# A nanobody against a HicA family toxin

The surface covered by this nanobody comprised an acidic helix, the loop following it, a neighboring strand with its approach loop, and the amino terminus. It belonged to a bacterial addiction module toxin of the HicA family. All structures and effects on binding came from computer prediction, and none was measured.

Target sequence: MSRLPRGLPAKKVVRALARAGFYVRRRRGGSHMILRRDQPYAQVVVPDHRSLDTGTLDNILEGAGLTIDQFLDLL

Starting nanobody: QVQLQESGGGLVQPGGSLRLSCAASGSISSFRNVGWYRQPPGKQREWVATIYRNGNIYYADSVKGRFAISRDNAKNTVYLQMNDLKPEDTAVYYCNATDKYSSSWGQGTQVTVSS

Predicted complex (target, then binder):
């Protein structure tokens, strides 16, 4: 079974999510990005960090409706 | 990998109702989401409705107010109640379920709305 990469920068995660149809809706407090996809509807929050832990990344993928392998294919 | 089986399709007159079922071979409580999609004749597959694990539900604009998605965790089944059916609802309907590791599609069930 595939595992989530450790320590991905938020910029790489946002780029992968964009390839899945997400766009930055707004920034919250300068430290979090709100991303939305319209079809199927989803909204996720990505902390704008240089390094995201795997627990945070997993929560993002749950909200985005992506498997680990789908995400890896988009990196 | 969980297997999905759609049922409940058929021929119905405009204004009628159908309830589609998506039965899973395993526990649906682990799915991040379950969605219904449809493919009208000669067209691309389009999103219809999604239920997320946390209970949030969203619909495509074309079906809001007429369709209702629900789930029964004890029966490992997700439903699509379709009311006030119209000819443009004619399509093969598919369910899709996504968990952490896999995304599965059912084989589809035909819905035909014709006078």
């Amino acid at each position: 079974m595939s595992r989530l990469p450790r320590g991905l920068p938020a910029k790489k995660v946002v780029r992968a999510l964009a390839r899945a149809g997400f766009y930055v809706r707004r920034r919250r407090g300068g430290s979090h990005m709100i991303l939305r996809r319209d079809q199927p509807y989803a909204q996720v929050v990505v902390p704008d960090h240089r390094s995201l832990d795997t627990g945070t990344l997993d929560n993002i993928l749950e909200g985005a409706g992506l498997t680990i392998d789908q995400f890896l294919d988009l990196l | 990998q969980v297997q999905l089986q759609e049922s409940g399709g058929g021929l119905v007159q405009p204004g009628g109702s159908l309830r589609l079922s998506c039965a899973a071979s395993g526990s649906i409580s682990s799915f991040r989401n379950v969605g219904w999609y449809r493919q009208p004749p000669g067209k691309q597959r389009e999103w219809v409705a999604t239920i997320y694990r946390n209970g949030n539900i969203y619909y495509a604009d074309s079906v809001k107010g007429r369709f209702a998605i629900s789930r029964d965790n004890a029966k490992n089944t997700v439903y699509l109640q379709m009311n006030d059916l119209k000819p443009e609802d004619t399509a093969v309907y598919y369910c899709n379920a996504t968990d952490k590791y896999s995304s599965s599609w059912g084989q589809g069930t035909q819905v035909t709305v014709s006078s």

Residues are numbered sequentially along each chain, without an antibody numbering scheme. Target residues are labeled as such, and all others belong to the binder.

In the starting model, R32 of CDR1 and R53 of CDR2 formed salt bridges with target D58 and E62, respectively. Framework W47 lay against target Q39, P40 and Y41, while CDR3 reached target M1 and I68. Each step was made on, and compared with, the best design up to that point, called the parent sequence.

## CDR2 and the target strand

Step 1, Y52F, removed the hydroxyl from a CDR2 tyrosine that hydrogen-bonded to the backbone of target Y41. On this prediction, binding would be weaker, and the parent sequence was kept. F52 rested against target G63, a contact that apparently did not repay the lost bond.

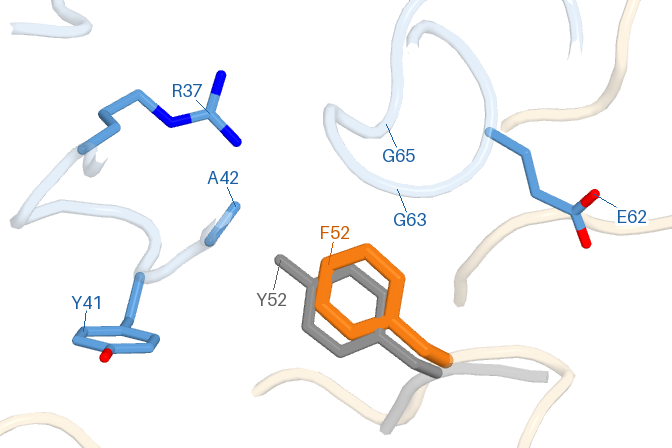
Y52F near target Y41 and G63, with the old side chain gray, the new one orange and target residues blue. The close-ups each come from a single predicted structure, whose polar contacts are dashed; the text follows the consensus of the predictions, so the two can differ.

Step 2 was Y58H+D99T. Y58 in CDR2 packed against target Y41, and D99 in CDR3 grazed target L66 and T67. Predicted affinity improved, and the pair was carried forward. H58 kept the ring contact, T99 brushed target T67, and R32 gained packing on target L61. Removing a negative charge near an acidic surface may have helped, although neither substitution was tested alone.

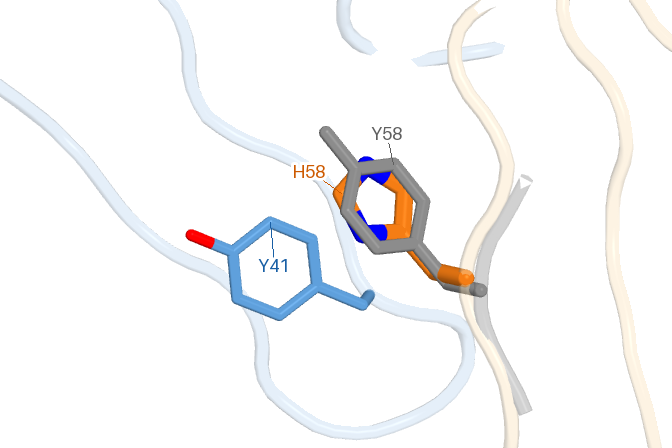
Y58H beside target Y41.

## CDR3 and the acidic helix

Step 3 was K100L. In the parent sequence, K100 formed a salt bridge with target D58, packed against target I68 and shared a backbone hydrogen bond with it. The substitution was predicted to reduce affinity greatly and was discarded. No reliable bound arrangement emerged. Leucine offers a hydrophobic surface but cannot pair with aspartate, which suggested that the charge mattered.

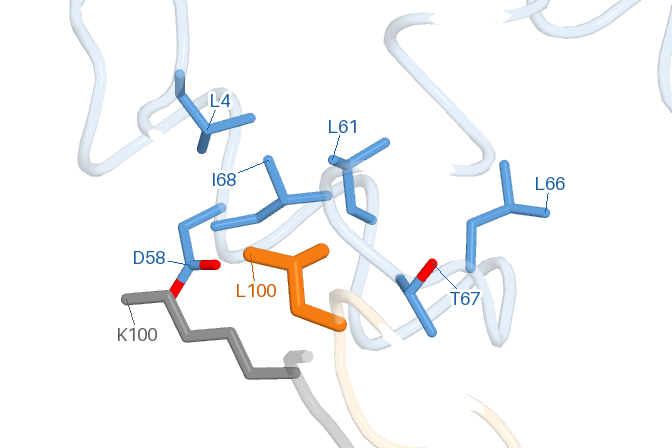
K100L overlaid on the earlier pose, near target D58 and I68.

Step 4, Y101P+S103Q, replaced a tyrosine lying against target M1 and I68 and a serine at the edge of target T67 and Q70. Computed binding strength fell far below that of the parent sequence, and both were dropped. The variant could not be placed with confidence. Proline may have sacrificed ring packing and constrained the loop, but its effect was inseparable from that of the glutamine.

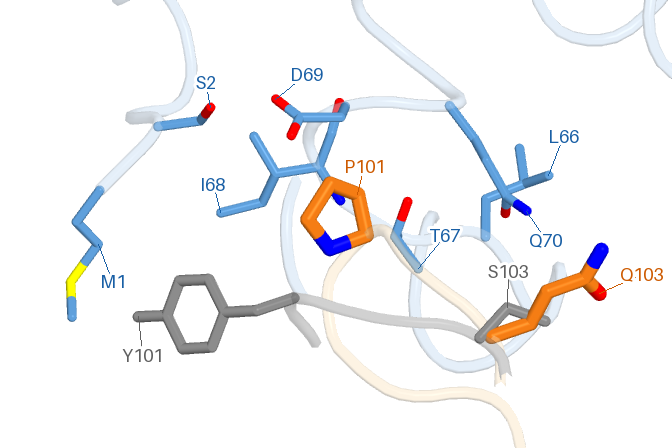
Y101P+S103Q overlaid on the earlier pose, near target M1, T67, I68 and Q70.

Step 5, K100R, returned to the lysine bridging target D58 and I68. When introduced, it improved predicted binding and was retained. R100 preserved the lysine's contacts, and R32 gained a hydrogen bond to the backbone of target D58. Arginine's broad guanidinium group probably suited the carboxylate better, consistent with the loss seen for uncharged leucine.

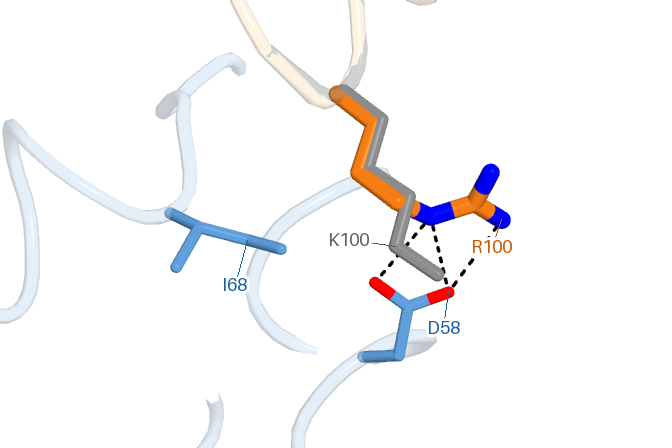
K100R with target D58 and I68.

## Aromatic contacts in CDR2 and CDR3

Step 6, Y52K, put a flexible cation in place of the tyrosine bonded to the backbone of target Y41. It appeared unfavorable to binding in the model and was not kept. K52 bonded to the backbone of target G63 instead. R32 gained a salt bridge with target E62, and Y101 a bond to the backbone of target M1, but R32 lost its packing on target L61 and its bonds to the backbone of target D58 and L66. That rearrangement may have cost more than it returned.

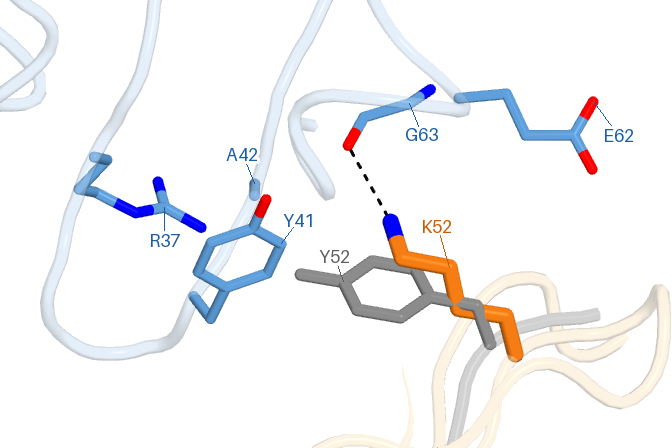
Y52K near target Y41, E62 and G63.

Step 7, H58V+Y101E, exchanged the rings that contacted target Y41 and target M1 and I68, respectively. By this prediction binding would be much weaker, so the parent sequence stood. V58 still packed against target Y41, whereas E101 only skimmed target S2, T67 and I68. Replacing an aromatic ring with a charge beside hydrophobic side chains was the likelier cause, though valine may have contributed.

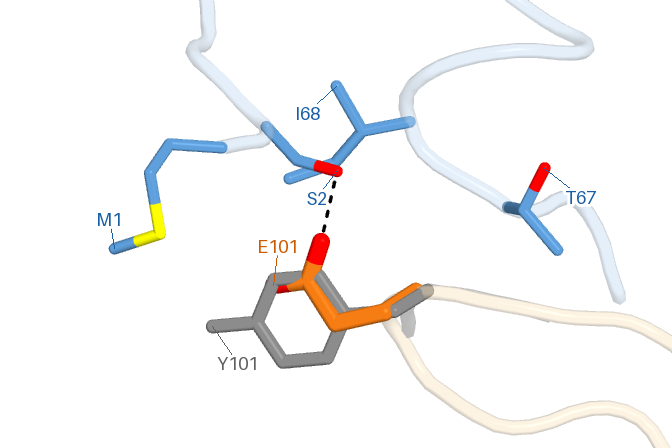
Y101E near target M1, S2, T67 and I68.

Step 8 was Y52W+T98I. Y52 still bonded to the backbone of target Y41, while T98 in CDR3 lightly touched target G65, L66 and T67. Modelled affinity rose, and both substitutions entered the parent sequence. W52 spread across target A42, G63, A64 and G65, and I98 packed on target G65, although R32 lost its bond to the backbone of target D58. Glycine and alanine leave the backbone accessible, so a broad indole may have recovered more contact than phenylalanine could. The gain nevertheless belonged to the pair.

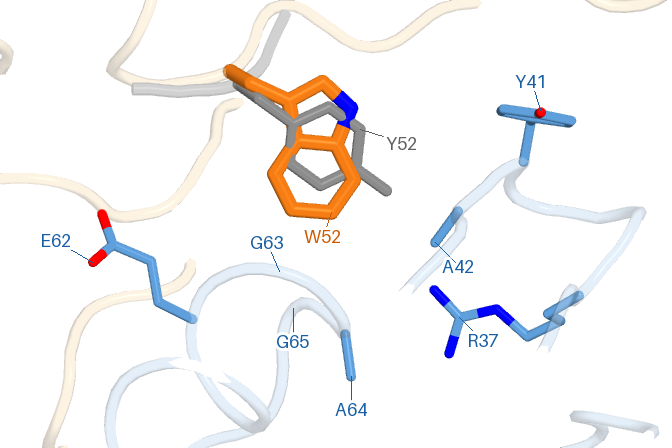
Y52W with target A42, G63, A64 and G65.

## CDR1 and its neighbors

Step 9 was R32S+Y101S. R32 paired with target D58, packed against target L61 and E62 and bonded to the backbone of target L66, while Y101 covered target M1 and I68. The pair was predicted to reduce affinity sharply and was rejected. No dependable complex was obtained, plausibly because serine was too short to replace either side chain.

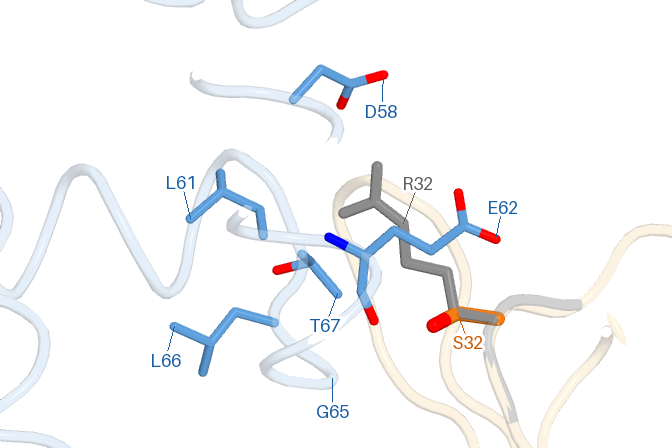
R32S overlaid on the earlier pose, near target D58, L61, E62 and L66.

Step 10, N33L+R53K, altered a CDR1 asparagine barely reaching target G65 and the arginine paired with target E62. Predicted binding strength was lower, and the parent sequence remained. K53 kept the salt bridge, and L33 packed on target G65 while I98 lost that contact. The leucine may have displaced the isoleucine, or lysine may have made the poorer ion pair.

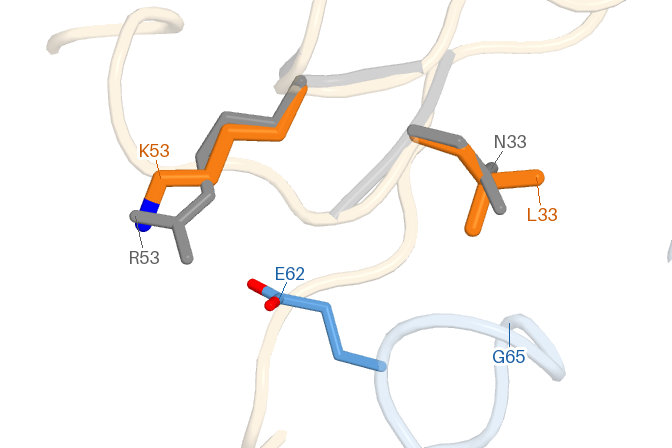
N33L+R53K with target E62 and G65.

Step 11, R32K+I98N, changed the arginine reaching from target D58 to L66 and the isoleucine resting on target G65. Together they severely impaired computed binding and were set aside. The bound position was uncertain. Lysine kept the charge but has fewer hydrogen-bond donors, and asparagine is less hydrophobic, so either could have been responsible.

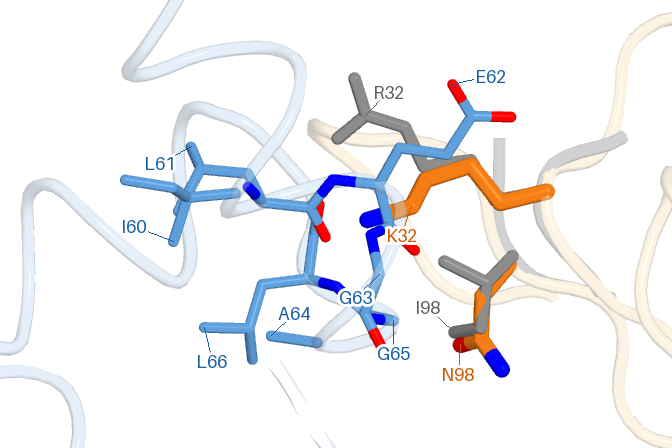
R32K+I98N overlaid on the earlier pose, near target L61, E62, G65 and L66.

## Around the loop following the helix

Step 12 was I98L+S102A. I98 lay on target G65, and S102 grazed target T67. The pair appeared strongly unfavorable to predicted binding and was not adopted. L98 packed against target G65, L66 and T67, and A102 stayed peripheral. R32 regained its bond to the backbone of target D58, while W52 lost target A64. These contacts did not explain so large a decline.

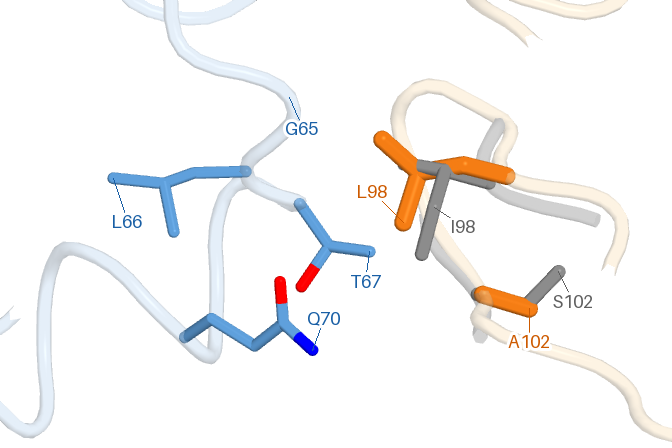
I98L+S102A near target G65, L66 and T67.

Step 13, T50A+W52P, replaced a CDR2 threonine just touching target P40 and the tryptophan covering target A42 and G63 through G65. On this prediction binding would be far weaker, and neither was kept. Neither new residue held a steady contact, and W47 lost its packing on target Y41. Removal of the indole probably dominated, though this was not isolated.

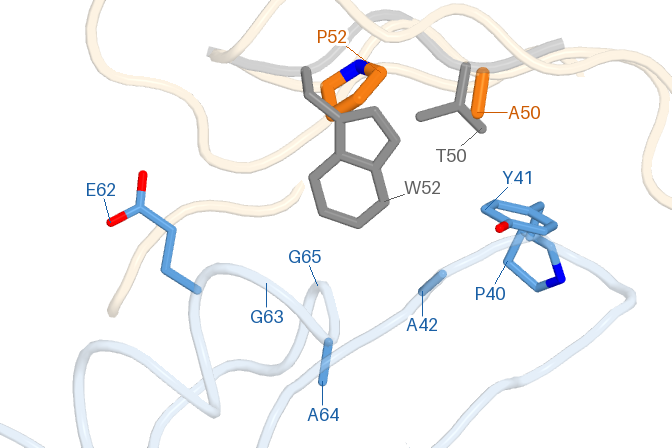
T50A+W52P near target P40, A42 and G63 through G65.

Step 14, R32P, removed the arginine engaging target D58, L61, E62 and L66. Expected affinity weakened greatly, and the substitution was discarded. No trustworthy placement resulted. Proline lacks arginine's reach and charge and may also have distorted CDR1.

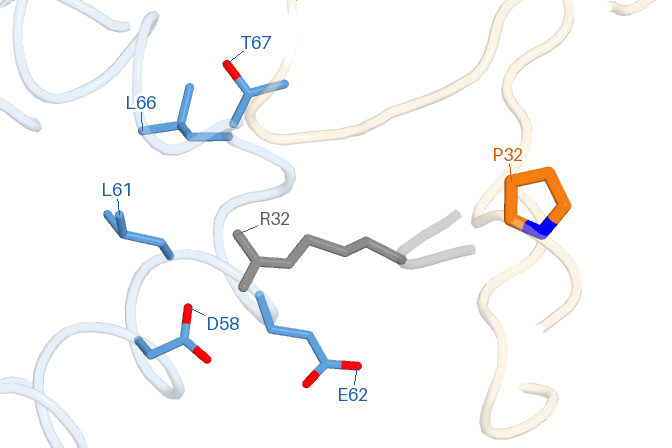
R32P overlaid on the earlier pose, near target D58, L61, E62 and L66.

## The CDR3 rim

Step 15, S102R+S103R, enlarged two serines that skimmed target T67, with S103 also near target Q70. The pair was predicted to reduce affinity greatly and was dropped. R102 remained marginal, and R103 bonded to the backbone of target G65. R32 regained its bond to the backbone of target D58 but lost packing on target L61. Neither new arginine found an acidic partner, and their bulk may have disturbed the loop.

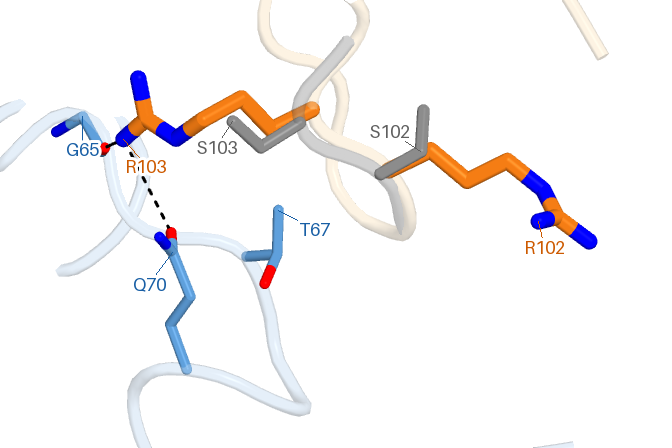
S102R+S103R near target G65, T67 and Q70.

Step 16, Y101L+S102D, replaced the tyrosine on target M1 and I68 and the serine beside target T67. Modelled binding strength was far lower, leaving the parent sequence unchanged. L101 merely brushed target T67 and I68, and D102 barely reached target T67. Hydrophobicity without the ring may have been insufficient, although the added negative charge could also have hurt.

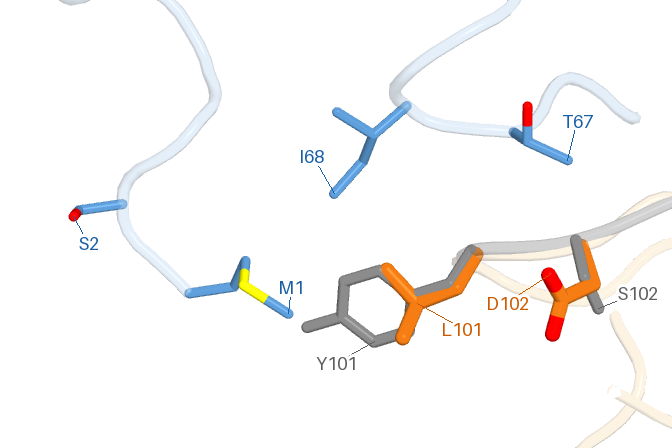
Y101L+S102D near target M1, T67 and I68.

Step 17, S102L+S103G, changed the serines bordering target T67 and Q70. When introduced, the pair greatly impaired predicted binding and was rejected. Both new residues only grazed target T67, so the contacts offered little explanation. The serines may have supported the shape of CDR3.

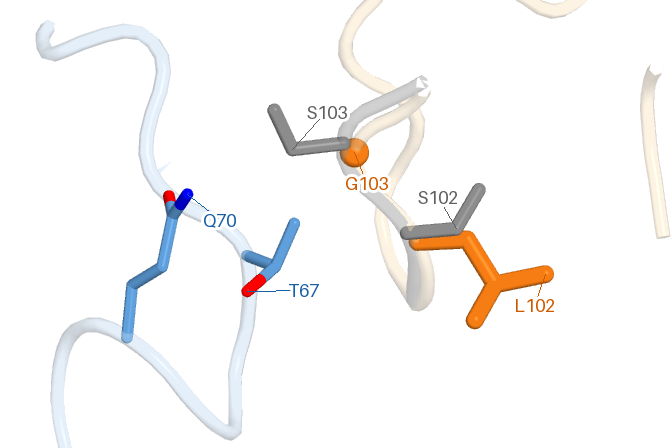
S102L+S103G near target T67 and Q70.

## What the target favored

The best design was that of step 8, carrying Y52W+Y58H+T98I+D99T+K100R. It was predicted to bind far better than the starting nanobody, with a confidently modelled interface.

Final nanobody: QVQLQESGGGLVQPGGSLRLSCAASGSISSFRNVGWYRQPPGKQREWVATIWRNGNIHYADSVKGRFAISRDNAKNTVYLQMNDLKPEDTAVYYCNAITRYSSSWGQGTQVTVSS

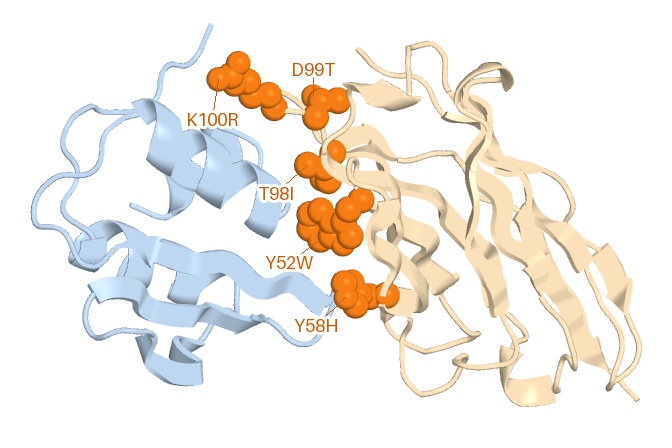
The final complex, with the target pale blue, the binder pale orange and side chains differing from the start as orange spheres.

The predictions favored arginines facing the acidic helix, with R32 and R100 at target D58 and R53 at target E62. The preference was clearest at position 100, where arginine surpassed lysine and leucine fared far worse. They also favored broad packing over the target's small residues, with W52 across target A42 and G63 through G65, and I98 on target G65, though these arrived together. Rings completed the interface: W47 and H58 at target Y41, and Y101 on target M1 and I68.

The predictions argued against proline in the contacting loops, replacing R32, and removing the ring at position 101, although most of that evidence came from paired substitutions. Every variant altering S102 or S103 also fared far worse, so these serines were best left alone despite their light contacts. Added positive charge was not favored in itself, and appeared useful where it met a target carboxylate.